Side-chain swaps in a nanobody designed against fox CD94

Target, natural killer cells antigen CD94 isoform X2 from Vulpes: MAVLLTESIQPTLSPGPITELQKGSDCCSCPKRWIGHQCNCYLFFDELKSWTESRDFCASQNSSLLHIQNRDELHFVSSSKRFYWIGVYYSKENGTWLWENGLALSQDLLQKIQTFDAKKCVIYSSSHSVLDVSCEDKHSFICKQELM

Starting nanobody (VHH): QVQLQESGGGLVQAGGSLRLSCAASGGTFSDYNMGWFRQAPGKEREFVAASFVSGGSTYYADSVRGRFTISRDNAKNTVYLEMNSLKPEDTAVYYCAAEYVGSSGVADPGGGFFWGQGTQVTVSS

In silico complex, binder last:
Amino acid sequence: MAVLLTESIQPTLSPGPITELQKGSDCCSCPKRWIGHQCNCYLFFDELKSWTESRDFCASQNSSLLHIQNRDELHFVSSSKRFYWIGVYYSKENGTWLWENGLALSQDLLQKIQTFDAKKCVIYSSSHSVLDVSCEDKHSFICKQELM
Amino acid sequence: QVQLQESGGGLVQAGGSLRLSCAASGGTFSDYNMGWFRQAPGKEREFVAASFVSGGSTYYADSVRGRFTISRDNAKNTVYLEMNSLKPEDTAVYYCAAEYVGSSGVADPGGGFFWGQGTQVTVSS
């Protein structure tokens, strides 16, 4: 196999940075001002926006409002000390609250949302607590970008 | 900038009641969502209750729902937490919190909640 010998410019690149990327994962690094965790990038955004404005902002950054998928991620975000919009909506078709990616909320992770009102949106407060509030309220929010 | 002063903490036996108060000054009270958080030794500060400006809505953590009641007195710029049927697990420092939601729509850049100094609640068995 002579392919190894044909075109050599000096090897100018090592394998991409194998940072401890923070967690023993070899995922790509995050954009500036984003915080990496477990192959995801997170932006904790402090300007207050409505839920729809927050969702649209995250989309403009090639990301989405936070969806919490497991206990490790819950612990990661629980260090925040604000109310944050998260990517939950009430599906009239399914009669339940879903993450924007279509998955059901796990009651092992977050407390049950008591109302079933499509005019309400959900903020994360701390620990396992979420609140269903008016979508027009202004809150900070968390964007999540999955790397892969 | 708003300043918060809690009072009303103390020692109480299980099954007892306490009322916490949080007086706010230095801001327009109606521009703030108000809340109570608590922190037990060695644990993260956790949400307890909130009183939102919008609609006068109130919210509670599952662990206190039905036992605790948050209320506001706009005339006194004060938020209250009435705590009933207290349990040893409720032992913590209770913090009043204020979150700006006024017309400017801009969170404080260094910010998060504005916090009071905390008041200790100890529930003995």

Both chains are numbered sequentially, so nanobody positions follow no antibody numbering scheme. The site on CD94 has a hydrophobic patch formed by F83, I123, L131 and V133, with basic K81 and R82 on one side and D137 and H139 on another. The starting nanobody covers the patch with framework F37 and F47 and with F52 and Y59 of CDR2, while CDR3 reaches K81 to F83, D46 and L48. All structures and binding effects here are computed from modelled interfaces, and none is measured. Each mutant is built on and compared with the baseline, the best design up to that point. Swapped residues always belong to the nanobody, and their contact partners to CD94.

The first mutant is G111→Y/F113→Y, in CDR3, where G111 grazes R82 and F113 rests against K81, R82 and F83. The predicted effect is strongly negative. Y111 gains contact with R82, but Y113 keeps only K81, and nanobody F37 loses F83. Two tyrosines may crowd this corner and loosen the hold on F83.

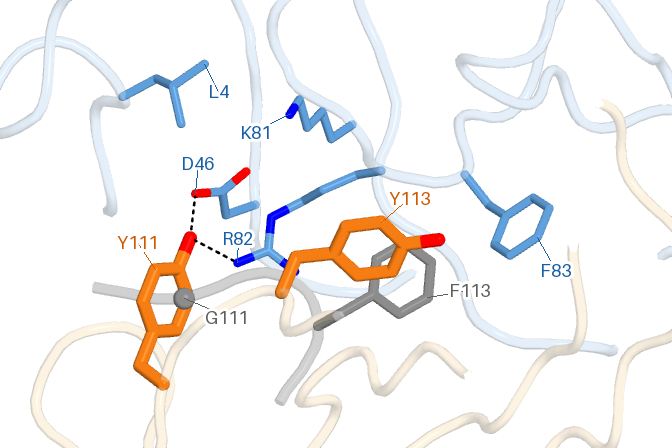
G111→Y/F113→Y near CD94 K81, R82 and F83, with old side chains gray, new ones orange and target residues blue. Throughout, dashed lines are the polar contacts of just the one model drawn; the text counts only contacts that most of the models share.

E99→Y/Y100→N replaces a CDR3 glutamate lying against F83 and a tyrosine that brushes L48. It is expected to reduce affinity sharply. The mutant has no reliable modelled placement, so its contacts cannot be read. Removing an acid near basic R82 is one possible cause.

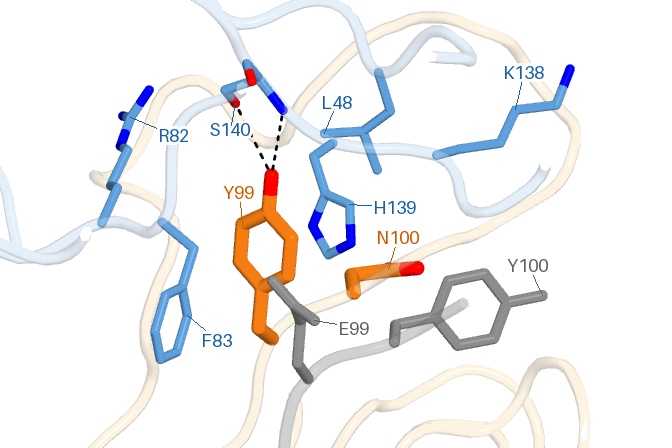
E99→Y/Y100→N with CD94 L48, R82, F83 and H139.

In G105→F/F113→Y, the glycine makes a main-chain hydrogen bond with L48, and the phenylalanine spans K81 to F83. The predicted effect is again strongly negative, and the binding geometry is uncertain. Glycine allows close backbone approaches that a ring could obstruct, although the tyrosine may also be responsible.

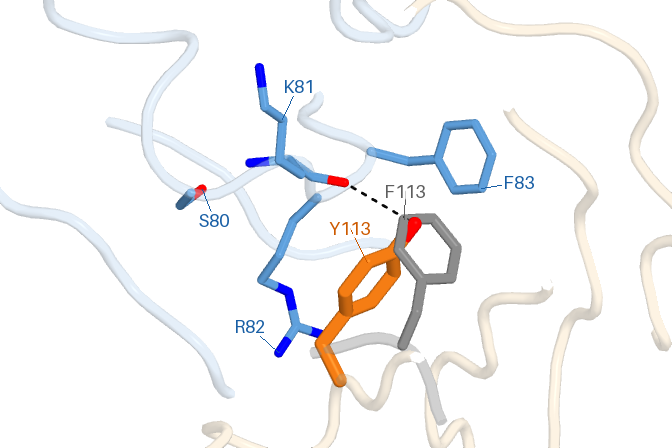
F113→Y beside CD94 S80 to F83.

S54→A/Y59→L alters CDR2, where S54 hydrogen-bonds to D137 and Y59 covers L131 and V133. A large loss of affinity is predicted. No dependable pose emerges. Alanine cannot make the serine's side-chain hydrogen bond, which may matter, but the two swaps cannot be separated.

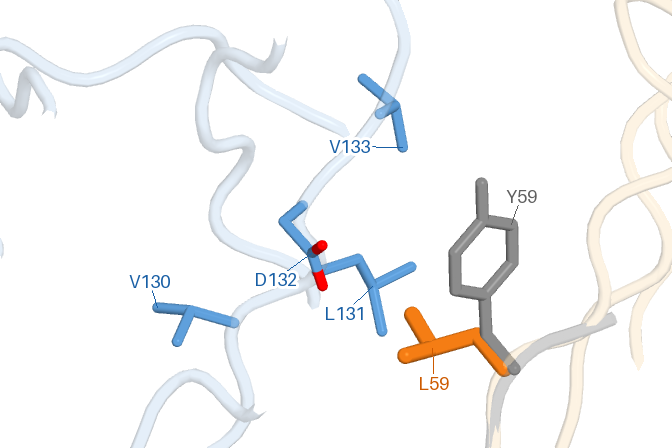
Y59→L, laid onto the earlier pose, with CD94 V130 to V133.

V106→L/G111→Q changes a CDR3 valine with no steady partner and the glycine at the edge of R82. The predicted effect is positive, and this mutant becomes the baseline. L106 lightly touches D46, and Q111 skims D46 and R82. Glutamine suits such polar surroundings, but these faint contacts do not explain the gain.

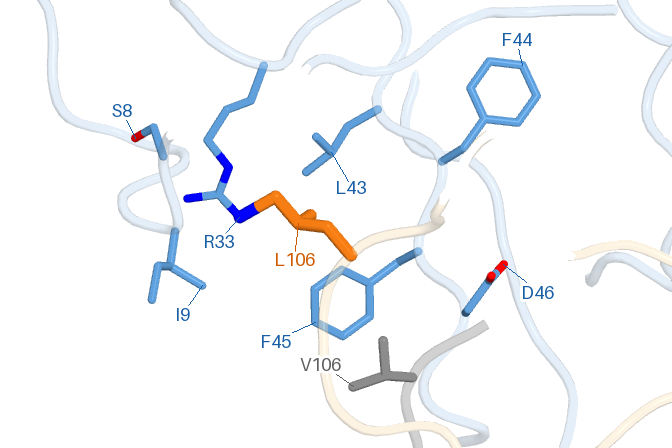
V106→L near CD94 L43 to D46, with the old binder laid onto the new pose.

S57→T/F113→M pairs a CDR2 serine lacking steady contacts with F113, which in this baseline also shares a backbone hydrogen bond with K81. Predicted affinity falls steeply. T57 just reaches D137 and nanobody F37 gains S127, but M113 retains only side contact with K81. Flexible methionine may brace R82 poorly.

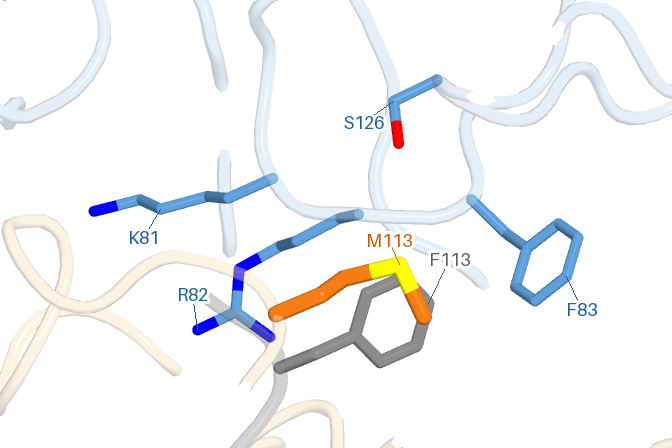
F113→M with CD94 K81, R82 and F83.

In F52→L/S54→N/Q111→I, the CDR2 phenylalanine sits among F83, I123 and H139, S54 grazes D137, and Q111 skims D46 and R82. The predicted effect is strongly negative. The nanobody shifts, leaving L52 against D137, N54 without a steady partner and I111 only just at R82. Leucine plausibly fails to fill the aromatic ring's place on the hydrophobic patch, though the other swaps may contribute.

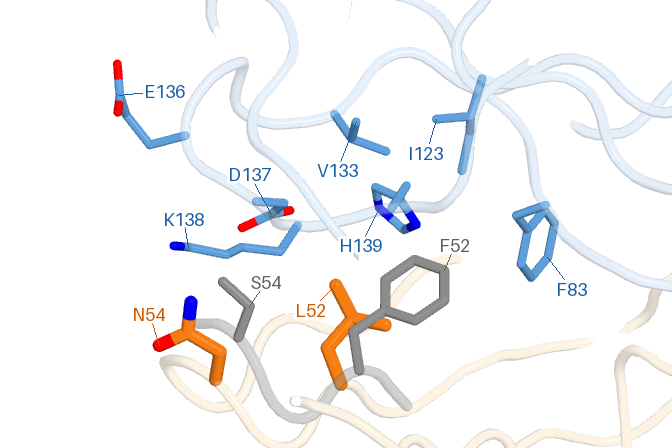
F52→L/S54→N with CD94 F83, I123, D137 and H139.

E99→A/P109→F replaces a glutamate that now forms a salt bridge with R82 and a hydrogen bond to the F83 backbone, along with a CDR3 proline in marginal contact with T6. The pair is expected to reduce affinity greatly. Its position on the target is unresolved. Alanine can make neither polar interaction, and losing the proline may also relax the loop's shape.

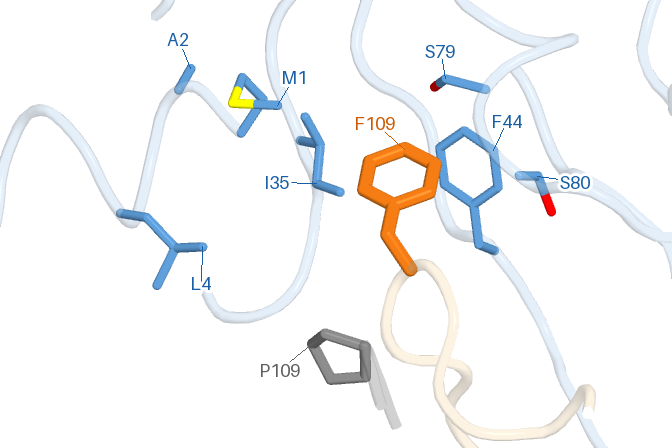
P109→F with CD94 I35, F44, S79 and S80.

S103→G/L106→V changes a CDR3 serine with no steady contact and returns position 106, which brushes D46, to valine. It is expected to enhance affinity and is adopted as the baseline. G103 lies lightly against D46 and E47, while V106 now nestles against R33, L43 and F45. In CDR2, A50 gains F83, S54 gains K138, and Y59 hydrogen-bonds to the S134 backbone. Valine had no such seat in the starting design, so G103, perhaps helped by Q111, may let the loop settle differently.

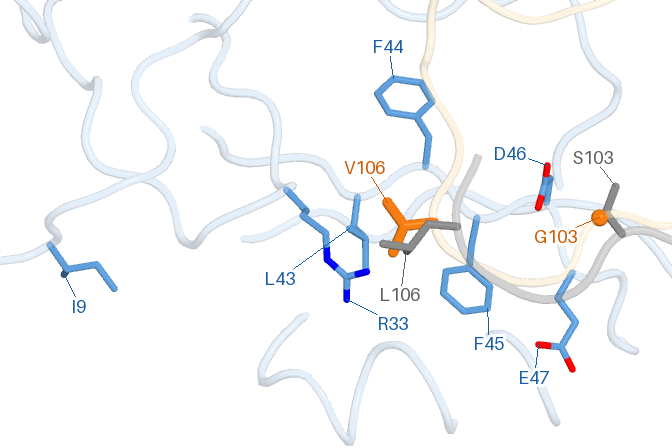
S103→G/L106→V with CD94 R33 and L43 to E47.

Y59→S/F113→V shortens two aromatic residues. Y59 contacts V133 and hydrogen-bonds to S134 and D137, and F113 still lies along K81 to F83. The predicted effect is negative. S59 only grazes L131, and V113 keeps K81 and R82 but loses F83 and the backbone bond to K81. Nanobody F47 trades its bond with S126 for one with S129, and the E99 salt bridge disappears, which may account for part of the cost.

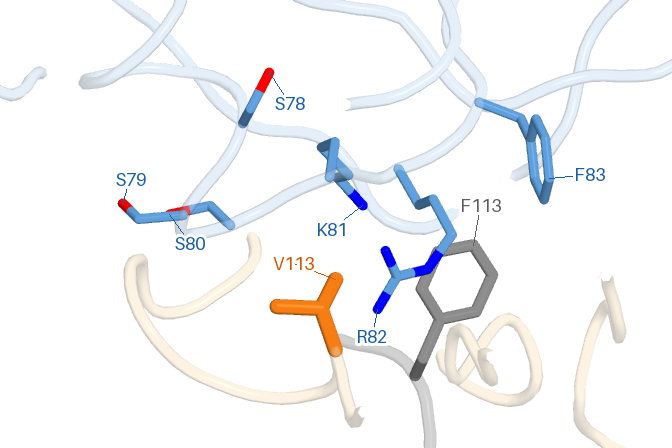
F113→V with CD94 S78 to F83.

S104→H/G105→M/F113→E replaces two CDR3 residues that now make backbone-mediated hydrogen bonds with D46, plus the phenylalanine over K81 to F83. Affinity is predicted to drop markedly. H104 and M105 find no steady partners, and nanobody F47 loses S125 and S126. E113 touches K81 and R82, yet forms no salt bridge despite its complementary charge. Bulk at 104 and 105 probably lifts the loop off D46.

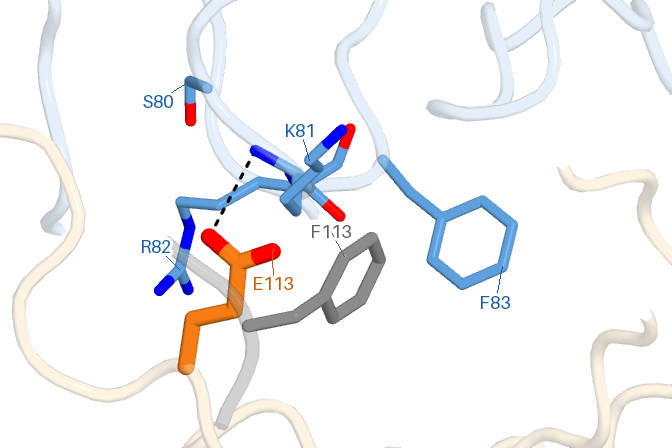
F113→E beside CD94 K81, R82 and F83.

S57→T/F113→V combines a swap at the serine that now grazes D137 with shortening of the same phenylalanine. The predicted effect is about neutral, and the baseline stays. T57 remains marginal, and V113 holds K81 and R82. Nanobody F52 and Y59 gain L131 and Q111 gains a hydrogen bond with R82, apparently offsetting contacts lost by F47 and A50. The ring at 113 is therefore replaceable in this setting.

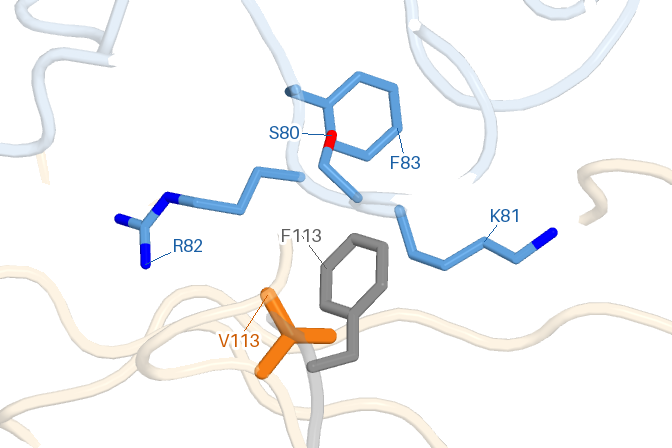
F113→V with CD94 S80 to F83.

G105→K/V106→I alters the glycine bonded to D46 and the valine seated against R33, L43 and F45. It is expected to reduce affinity. K105 lies against E47, and I106 moves to D46 and R82, taking up a backbone bond with D46. Nanobody S104 loses its D46 bond and A107 leaves F44. The larger side chains seem to displace the loop, even though lysine matches the local acidic charge.

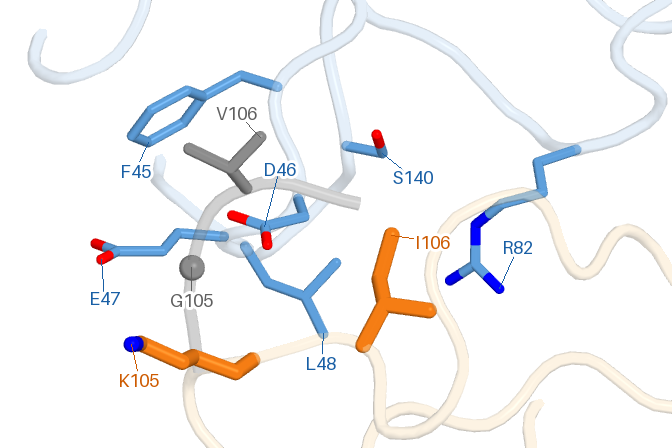
G105→K/V106→I near CD94 D46, E47 and R82, with the old binder laid onto the new pose.

S57→T/Y59→S/F113→V acts on the serine near D137, the tyrosine at V133, S134 and D137, and the phenylalanine along K81 to F83. The predicted effect is positive, making this the new baseline. S59 settles on L131, V113 holds K81 and R82, and T57 still only brushes D137. Framework F37 and F47 gain S127, and F47 also gains S129, while its S126 bond is lost. Adding T57 turns the unfavorable S59/V113 pair into a gain, and adding S59 does the same for the neutral T57/V113 pair. The swaps thus appear to cooperate, perhaps by reseating the framework, since T57's own contact explains little.

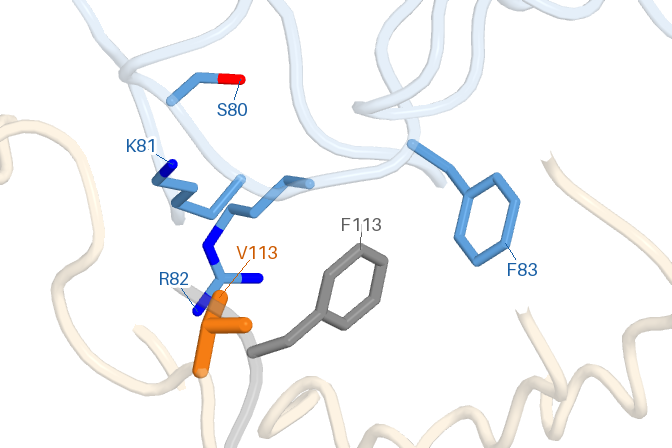
F113→V alongside CD94 K81, R82 and F83.

S54→G/G105→A removes a serine that contacts D137 and K138 and hydrogen-bonds to the K138 backbone, and adds a methyl group to the glycine bonded to D46. The predicted effect is strongly negative. The pose moves, G54 only skims E136 and D137, and A105 loses steady contact. Nanobody N33 picks up the K138 backbone, but F37 leaves F83 and S127. Even a methyl may be too much at 105, though the missing hydroxyl at 54 could matter equally.

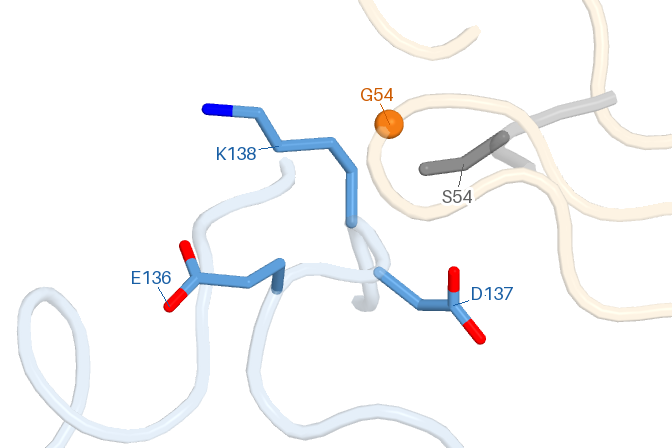
S54→G with CD94 E136, D137 and K138.

In V101→T/A107→P, the CDR3 valine leans on L48, and the alanine touches D46 and shares a main-chain hydrogen bond with F44. A large reduction in affinity is expected. The mutant cannot be placed with confidence. Proline lacks an amide hydrogen and restricts the backbone, so it may break the pairing with F44, while threonine puts a hydroxyl against nonpolar L48.

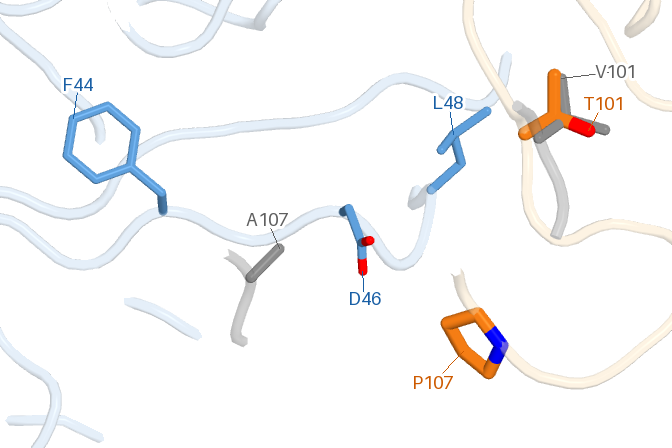
V101→T/A107→P, laid onto the earlier pose, with CD94 F44, D46 and L48.

The best design overall carries S57→T/Y59→S/S103→G/G111→Q/F113→V. It is predicted to bind far better than the starting nanobody, and its modelled interface is well defined.

Its sequence: QVQLQESGGGLVQAGGSLRLSCAASGGTFSDYNMGWFRQAPGKEREFVAASFVSGGTTSYADSVRGRFTISRDNAKNTVYLEMNSLKPEDTAVYYCAAEYVGGSGVADPGQGVFWGQGTQVTVSS

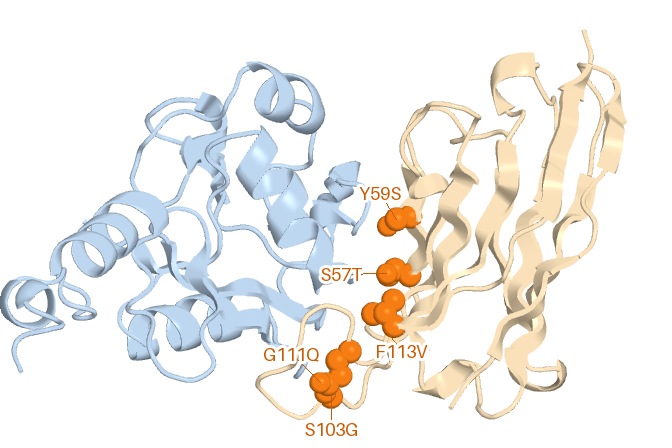
The final complex, with CD94 pale blue, the nanobody pale orange and side chains differing from the start as orange spheres.

The predictions favor a binder that surrounds CD94 F83 with nonpolar groups, here F37, F47, A50 and F52, with the ring at 52 also reaching I123 and H139. They favor an acid at 99 to pair with R82 and a serine at 54 to bond with the K138 backbone. CDR3 does best lying close along F44 to D46, with glycine at 103 and 105, small residues at 104 and 107, and valine at 106 against L43 and F45. Nonpolar V101 covers L48, P109 meets I35 and F44, and G110 and Q111 hydrogen-bond with S79, S80 and R82.

Position 113 is best served by a nonpolar side chain touching both K81 and R82, either phenylalanine or valine, and the gain with valine appears only alongside T57 and S59. The predictions disfavor mutants with any side chain at 105, proline at 107, or tyrosine, methionine or glutamate at 113, as well as those lacking F52, S54 or E99. Because every mutant combines swaps, these preferences are firmer for the combinations than for any single position.